# Nanobody substitutions against an ArsR family transcriptional regulator

An asparagine on a helix of the target, an ArsR family transcriptional regulator, was the busiest residue of the starting interface, touched by both CDR1 and CDR3 of the nanobody.

Target sequence: MLQTGDQTLPDDMRKAAQAAADVLRGLANDDRLLLMCQLTRGEACVAQLEERLGIHQPTLSQQLGVMRRLNLVATRREGKQIFYRIEDERVLSLLNTLYTLYCPQAEDE

Starting nanobody: QLQLVESGGGLVQAGGSMRLSCAASRNFTDYISGWHRQAPGKQRELVAKIFLGSTDYADSVKGRFTISRDNTKNTVYLQMNSLKVEDTAVYYCAAISRLLEESYWGQGTQVTVSS

Predicted structure:
């Protein structure tokens, strides 16, 4: 059964695979997963993320940079502060799934 | 944002069967979904939940109730067999995310089991 329909990979399939792989690469780090989980609750600036998670410089800036370059987060500037937020609903769904699978619940939850 | 609508409730004789349906307004695959019930004068209690095919049941319904999900229809089902008068309650569909701190609930459907 030939399910592809032709002998070359369609361009839109290759682009989709690349986009999905970028998201997976971005999430494949424990510090970045913690940062992303915090951002599911709303946007945050660098100082807030450092305070809430205890991830310090230069690691914090390095991880936020990776997250931005891989399109996991969007940014806005407010004065000297940069605020990070998650805009992609697919990323939110993946994070929600990972959290549900790996973070155990209390028995009566 | 996520709306849940229950259907399928009604009156049934003890020992009978009934299937409840809960239709969601959009894909909710990443939410823990399930059924809770509230009998008159009692607190709402978990009946069954499902996430990615993994299921969990209250002790009082194990072996009699089965939860299932059809992701192509954004619908979760509760098959209730060997019904008892004690199963009489309003049944509520829920979709819950601990990470997002979101809980969505339907308006409920009455199930009445007569002897």
């Amino acid at each position: 059964m030939l399910q592809t329909g032709d002998q070359t990979l369609p361009d839109d399939m290759r682009k989709a695979a690349q986009a999905a792989a970028d998201v997976l690469r971005g999430l494949a780090n424990d510090d970045r997963l913690l940062l992303m989980c915090q951002l599911t609750r709303g946007e945050a600036c660098v100082a807030q993320l450092e305070e809430r998670l205890g991830i310090h410089q230069p690691t914090l800036s390095q991880q936020l940079g990776v997250m931005r370059r891989l399109n996991l987060v969007a940014t806005r500037r407010e004065g000297k502060q940069i605020f990070y937020r998650i805009e992609d609903e697919r990323v939110l769904s993946l994070l929600n799934t990972l959290y549900t699978l790996y973070c155990p619940q209390a028995e009566d939850e | 944002q996520l709306q849940l609508v229950e259907s399928g409730g009604g009156l049934v004789q003890a020992g009978g069967s009934m299937r409840l349906s809960c239709a969601a307004s959009r894909n909710f695959t990443d939410y823990i979904s399930g059924w809770h019930r509230q009998a008159p004068g009692k607190q709402r209690e978990l009946v069954a939940k499902i996430f990615l095919g993994s299921t969990d049941y209250a002790d009082s319904v194990k072996g009699r109730f089965t939860i299932s999900r059809d992701n192509t229809k954004n619908t979760v089902y509760l098959q209730m067999n060997s019904l008892k008068v004690e199963d009489t309650a309003v049944y509520y569909c829920a979709a819950i995310s601990r990470l997002l701190e979101e809980s969505y609930w339907g308006q409920g459907t009455q199930v009445t089991v007569s002897s």

Every structure and every effect on binding described here was computed, not measured. Numbering is sequential along each chain and follows no antibody scheme.

At the start, the binder's Asp30 and Ser97 hydrogen-bonded to that asparagine, Asn96, while its Leu99 and Leu100 lay against it. The binder's Ile32, Phe51 and Leu52 covered a neighbouring patch formed by target Thr97, Thr100 and Leu101, and its Arg98 reached the backbone of target Cys103. Each candidate was made from, and compared with, the best design so far, called the parent.

1. S97Y, in CDR3, was expected to make little difference. The serine's hydrogen bond to target Asn96 gave way to tyrosine packing on the same residue. Among other shifts, the binder's Asp30 lost packing and a hydrogen bond there, while its Leu99 gained a backbone hydrogen bond. Gains and losses may have cancelled, and the starting design remained the parent.

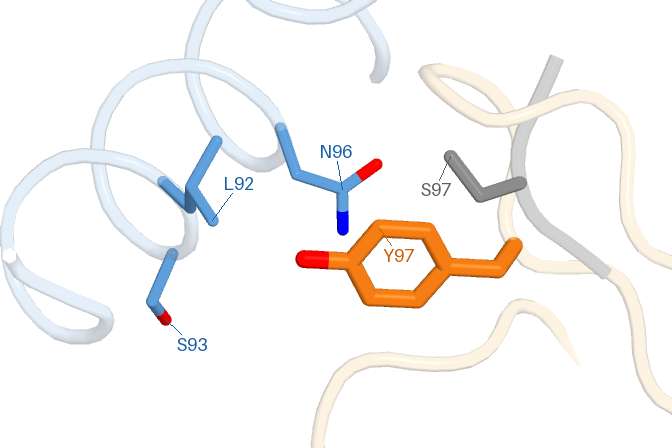
S97Y beside target Leu92, Ser93 and Asn96, with the old side chain gray, the new one orange and the target's residues blue. The close-ups each come from a single predicted structure, whose polar contacts are dashed; some don't hold up in repeat predictions, and the text doesn't count them.

2. E101R, further along CDR3, was expected to help. The glutamate had formed a salt bridge with target Arg41, whereas the arginine rested against that residue with the two positive charges close together. Arginines can stack, but trading attraction for repulsion would normally be costly, so the contacts did not explain the gain. This candidate became the parent.

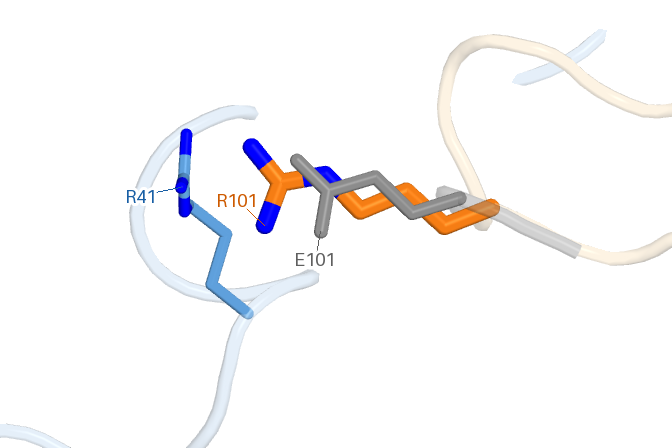
E101R beside target Arg41.

3. L99Y was expected to hurt badly. This CDR3 leucine had nestled among target Thr40, Leu95, Asn96 and Tyr99, and with tyrosine in its place the nanobody could not be placed reliably. The recess was probably too tight for a long, rigid ring with a polar tip.

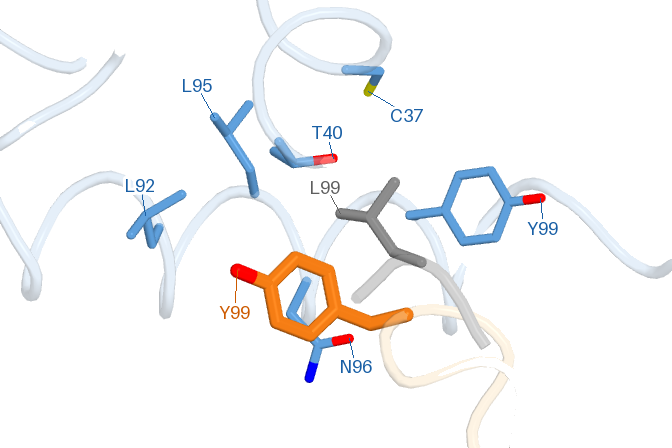
L99Y among target Cys37, Thr40, Leu92, Leu95, Asn96 and Tyr99.

4. Pairing S54R in CDR2 with L99I was expected to hurt. Neither serine nor arginine at binder position 54 made lasting contact with the target. The isoleucine kept the leucine's neighbours, reached target Cys37 and added a backbone hydrogen bond with target Thr40. These extra contacts did not account for the loss, and neither substitution could be blamed alone.

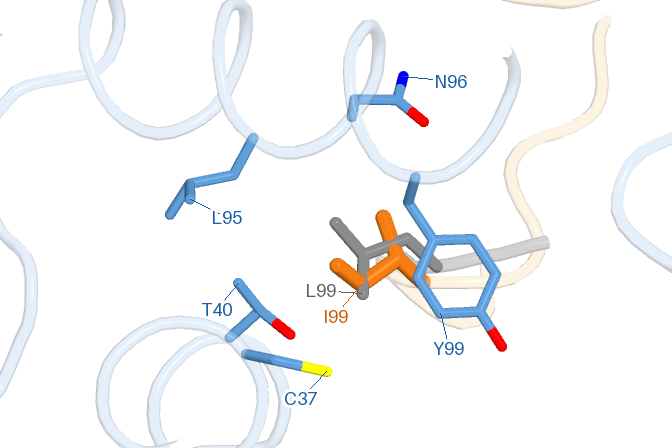
L99I among target Cys37, Thr40, Leu95, Asn96 and Tyr99.

5. In CDR1, I32Y was expected to hurt. Both side chains lay against target Thr100, so the larger ring found no new partner. A compact aliphatic group may simply have fitted the threonine better.

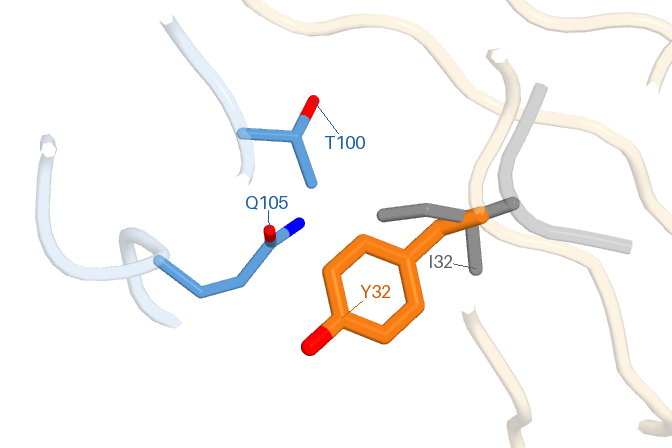
I32Y near target Thr100 and Gln105.

6. I96Y and L99I, both in CDR3, were together expected to hurt. The binder's Ile96 had no persistent partner, and the tyrosine only grazed target Glu109. The binder's Ile99 again added target Cys37 and the backbone hydrogen bond with Thr40. The contacts offered no clear cause, and the parent still carried only E101R.

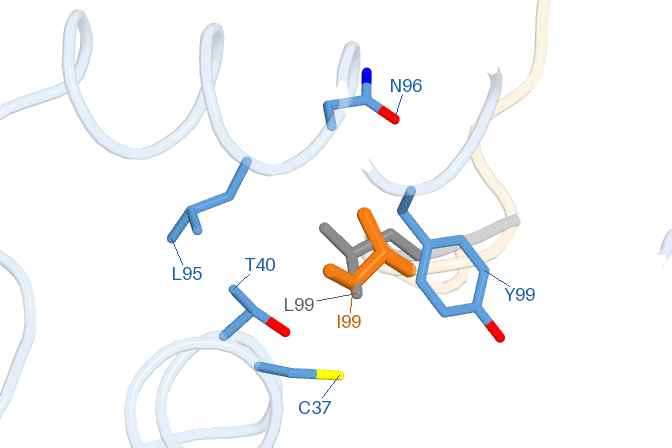
L99I with target Cys37, Thr40, Leu95, Asn96 and Tyr99.

7. Combining S97Y with L99I was expected to help. In place of the serine's hydrogen bond, Tyr97 spread across target Leu92 and Asn96. Ile99 filled the leucine's recess, this time making a backbone hydrogen bond with target Asn96, as did the binder's Arg98. The binder's Leu100 also reached target Leu92, although its Asp30 and Leu52 gave up some contacts. Better cover of the hydrophobic Leu92 and a more firmly seated loop plausibly outweighed those losses. Neither substitution had been tried alone on this parent, so the credit went to the pair, and both were carried forward.

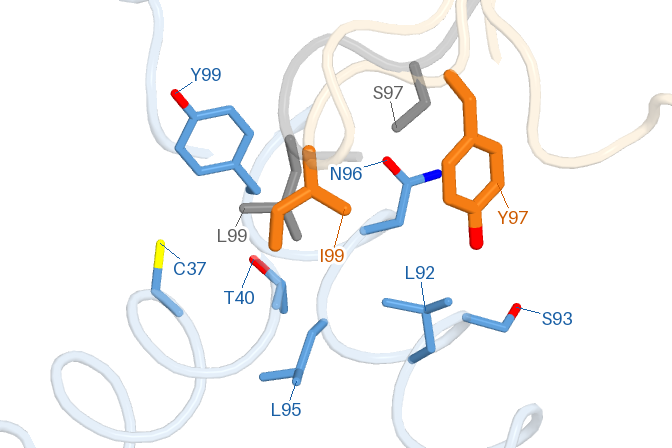
L99I and S97Y with target Cys37, Thr40, Leu92, Ser93, Leu95, Asn96 and Tyr99.

8. The candidate with I96N and R98N was expected to hurt binding severely. In the parent, Ile96 touched target Glu109, while Arg98 lay along target Tyr99 and Thr100 and hydrogen-bonded to the backbone of Cys103. The candidate gave no trustworthy complex. Asparagine probably lacked the arginine's reach, though the change at position 96 may also have contributed.

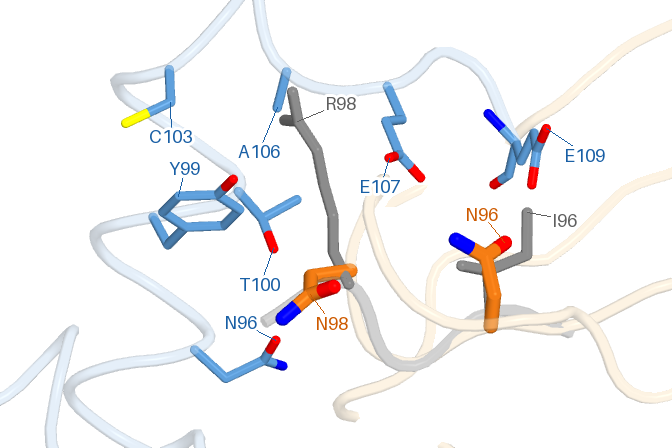
R98N and I96N laid onto the parent's pose, with target Asn96, Tyr99, Thr100, Cys103, Ala106, Glu107 and Glu109.

9. Y97R was expected to hurt a great deal. The arginine stayed against target Asn96 and gained a salt bridge with Glu89, but neither it nor the binder's Leu100 touched target Leu92. The new charge pair and some added packing elsewhere were apparently poor compensation for uncovering that leucine.

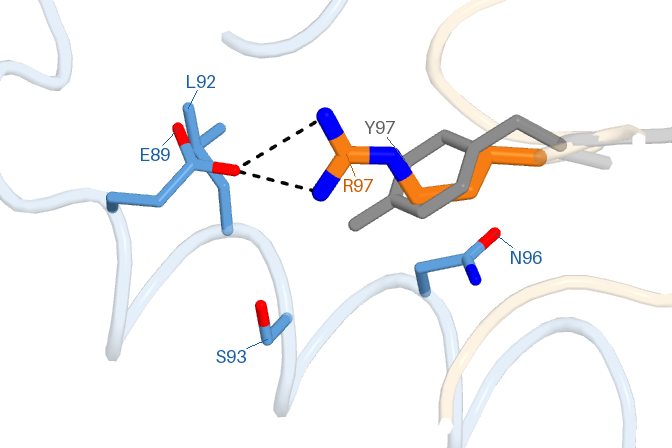
Y97R with target Glu89, Leu92, Ser93 and Asn96.

10. L52I with D56S, both in CDR2, was expected to leave binding much as it was. Leucine and isoleucine alike only brushed target Thr97, and binder position 56 had no consistent partner before or after. Both positions seemed too peripheral for these changes to matter, and the parent was kept.

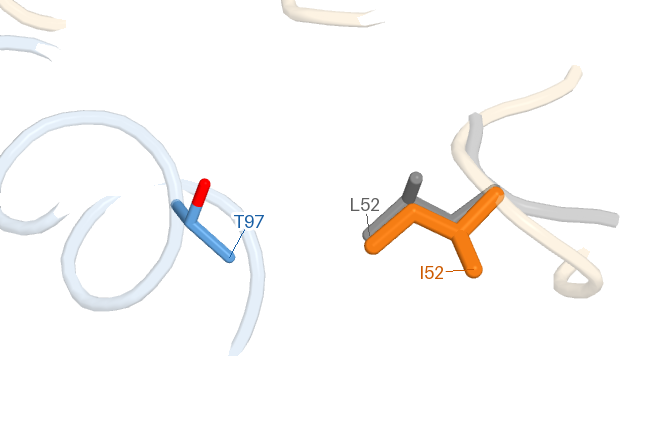
L52I beside target Thr97.

11. Together, I96L and L100F were expected to hurt. The binder's Leu96 touched target Glu109 as the isoleucine had, and its Phe100 kept the leucine's contacts with target Thr40 and Leu92. The binder's Tyr97, however, came away from Leu92. The bulkier ring at position 100 may have displaced it, although the two substitutions were not separated.

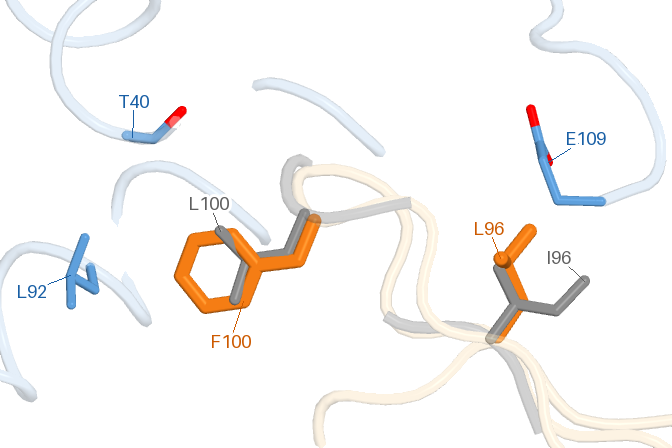
L100F and I96L with target Thr40, Leu92 and Glu109.

12. D30I in CDR1, joined by Y97F, was expected to hurt. Ile30 kept the backbone hydrogen bond with target Asn96 but replaced the aspartate's hydrogen bond to target Ser93 with simple packing. Phe97 covered target Leu92 and Asn96 just as tyrosine had. The lost bond to Ser93 was a plausible cause, but a role for the tyrosine hydroxyl could not be excluded.

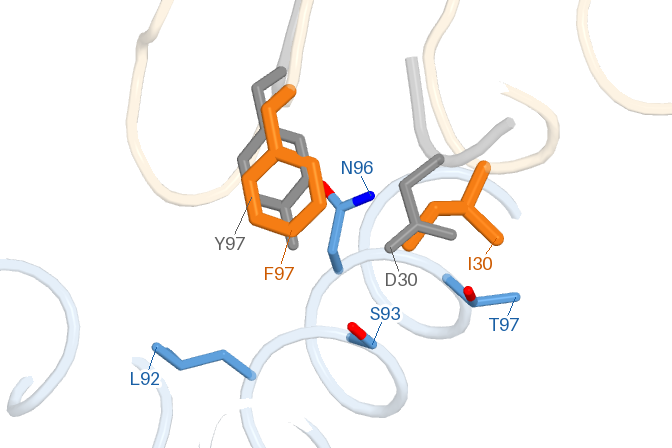
Y97F and D30I with target Leu92, Ser93, Asn96 and Thr97.

13. R98W plus L100S was expected to hurt greatly. The parent's Arg98 had bonded to the backbone of target Cys103, and its Leu100 had rested on target Thr40 and Leu92. With both replaced, no dependable binding arrangement emerged. Tryptophan lacks arginine's flexible reach and serine offers little hydrophobic surface, so either could have unseated CDR3.

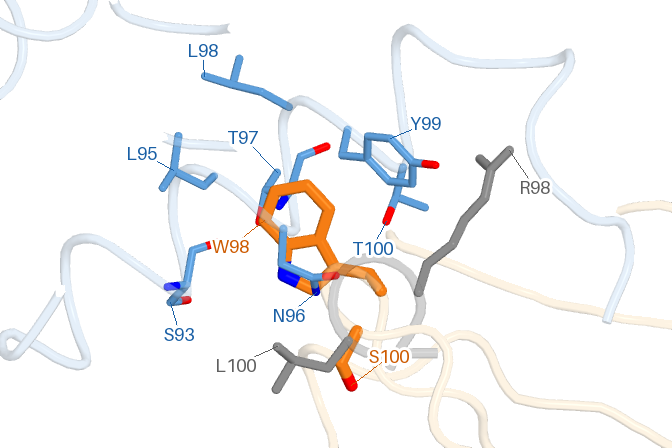
R98W and L100S laid onto the parent's pose, with target Ser93 and Leu95 through Thr100.

14. Making L100Y and R101S together was expected to hurt. Tyr100 still met target Thr40 and Leu92, but the binder's Tyr97 lost Leu92, as it had in the Phe100 candidate. Ser101 removed the like charge near target Arg41 and found no regular partner. The repeated loss at Tyr97 suggested crowding by an aromatic ring at position 100, though each case included a second substitution.

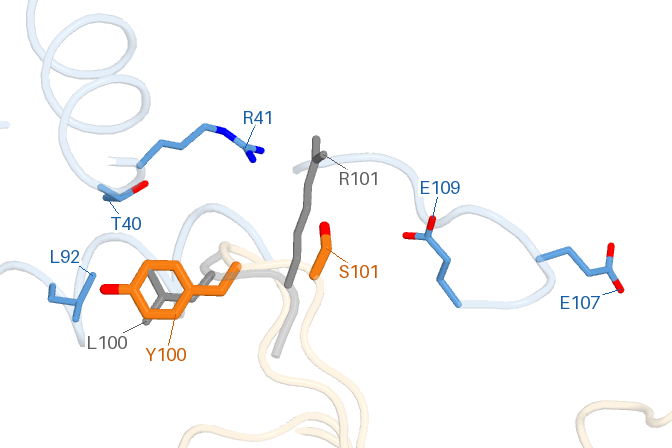
L100Y and R101S with target Thr40, Arg41, Leu92, Glu107 and Glu109.

15. On its own, Y97Q was expected to hurt badly. Glutamine kept the contact with target Asn96 but not the one with Leu92. As with arginine, a flexible polar side chain seemed unable to replace the broad face of the ring.

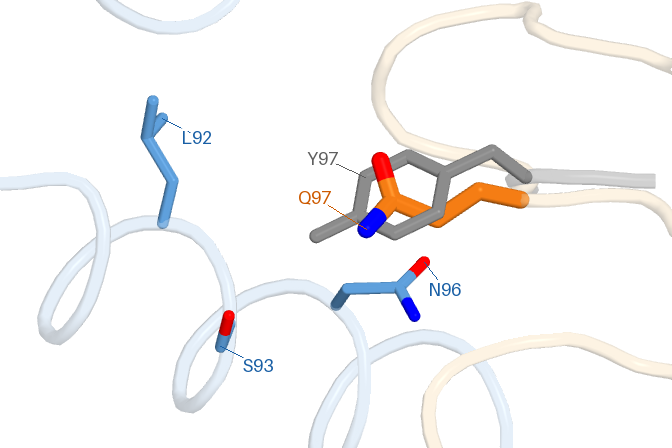
Y97Q beside target Leu92, Ser93 and Asn96.

16. T29Y in CDR1, together with I96Y, was expected to help. The binder's Thr29 had made no sustained contact, whereas Tyr29 hydrogen-bonded to target Ser93. Tyr96 exchanged the isoleucine's packing against target Glu109 for a hydrogen bond to Asp108. The long tyrosines appeared to reach polar groups at the rim of the site, though their shares of the gain were unknown, and I96Y had earlier been part of a losing pair on another parent. Both entered the new parent.

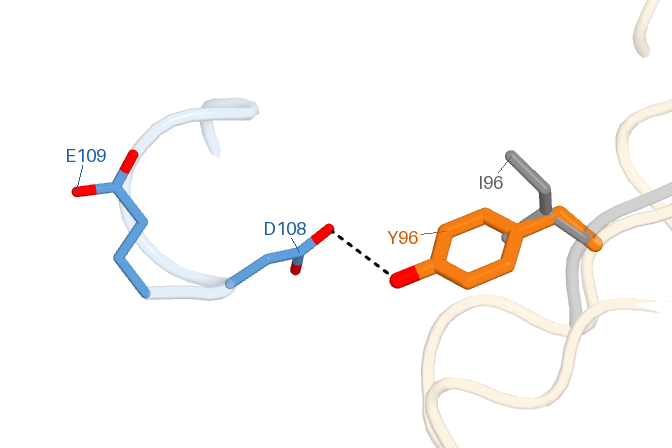
I96Y near target Asp108 and Glu109.

17. Y97D with R101E was expected to hurt severely. The parent's Tyr97 had covered target Leu92 and Asn96, and its Arg101, still near target Arg41, now also touched Asp108. The candidate could not be docked with any certainty. It had lost the ring and gained negative charge near the target's acidic C-terminal end, and both changes were plausible liabilities.

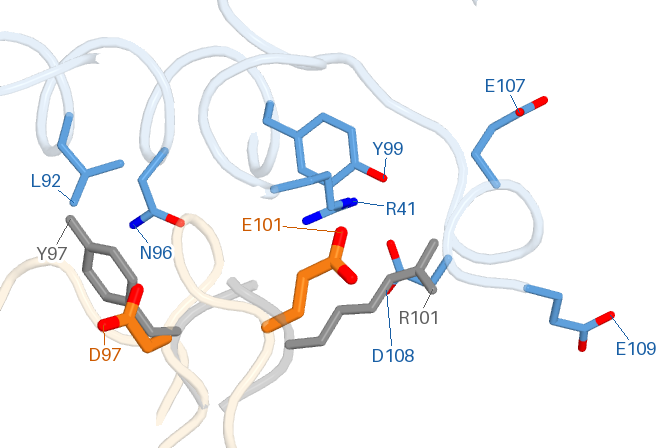
Y97D and R101E laid onto the parent's pose, with target Arg41, Leu92, Asn96, Tyr99 and Glu107 through Glu109.

18. I99L and R101E, which restored two starting residues, were expected to hurt a great deal. The binder's Leu99 reproduced the isoleucine's contacts, including the backbone hydrogen bond with target Asn96. Glu101 lost the arginine's contact with target Asp108 without recovering the original salt bridge to Arg41. This pointed toward position 101, in agreement with the second candidate, although a subtler effect of shape at position 99 remained possible.

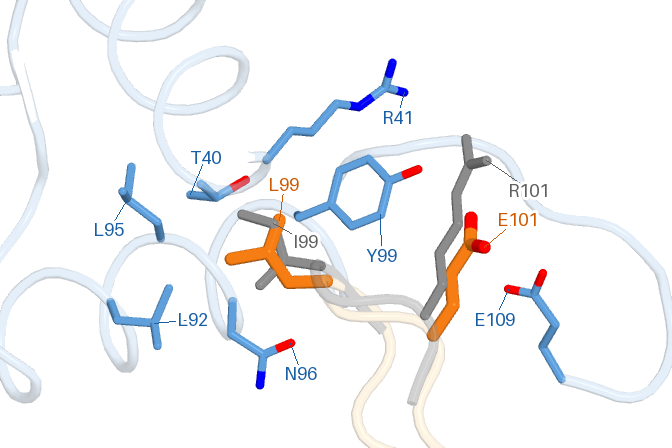
I99L and R101E with target Thr40, Arg41, Leu92, Leu95, Asn96, Tyr99 and Glu109.

19. Y97Q, applied to the newer parent, was expected to hurt greatly. Glutamine again held target Asn96 and missed Leu92. The binder's Leu100 also left Leu92 and its Arg98 stopped packing against target Cys103, while its Asp30 gained packing on target Ser93. The ring therefore seemed to support its CDR3 neighbours as well as making contacts of its own.

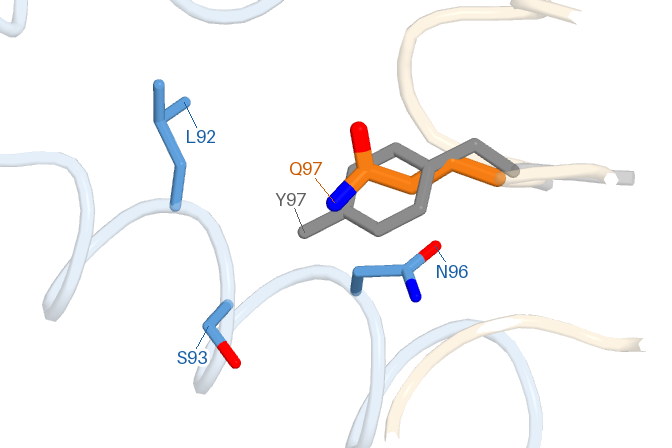
Y97Q with target Leu92, Ser93 and Asn96.

The best design was candidate 16, which carried T29Y, I96Y, S97Y, L99I and E101R. It was predicted to bind far better than the starting nanobody, and its interface was modelled with confidence.

Final nanobody: QLQLVESGGGLVQAGGSMRLSCAASRNFYDYISGWHRQAPGKQRELVAKIFLGSTDYADSVKGRFTISRDNTKNTVYLQMNSLKVEDTAVYYCAAYYRILRESYWGQGTQVTVSS

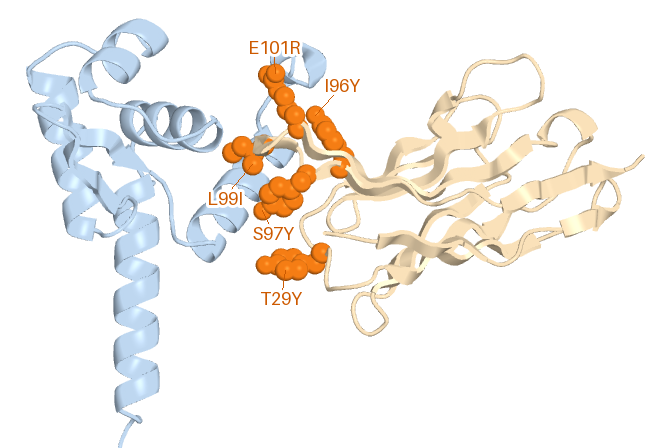
The whole final complex, with the target pale blue, the binder pale orange and the side chains that differ from the start as orange spheres.

The predictions favored a binder whose CDR3 positions 97 to 100 carried the interface around target Asn96. They preferred tyrosine at 97, lying across target Leu92 and Asn96, and branched aliphatic residues at 99 and 100, with Ile99 in the recess by target Leu95 and Tyr99 and Leu100 on target Thr40 and Leu92. Between them, the binder's Arg98 ended up hydrogen-bonded to the target backbone at Tyr99, Thr100, Cys103 and Pro104 and salt-bridged to Asp108. At binder position 101 they favored arginine over glutamate, despite the nearby target Arg41.

Around that core, the favored design offered hydrogen bonds from Tyr29 and Asp30 to target Ser93 and from Tyr96 to target Asp108. It kept the compact Ile32 and the never-varied Phe51 against target Thr100. The predictions argued against arginine or glutamine at binder position 97 and tyrosine at 32 or 99. On the weaker evidence of paired substitutions, they also argued against aspartate at 97, aromatic or small polar residues at 100, and giving up Asp30 or Arg98.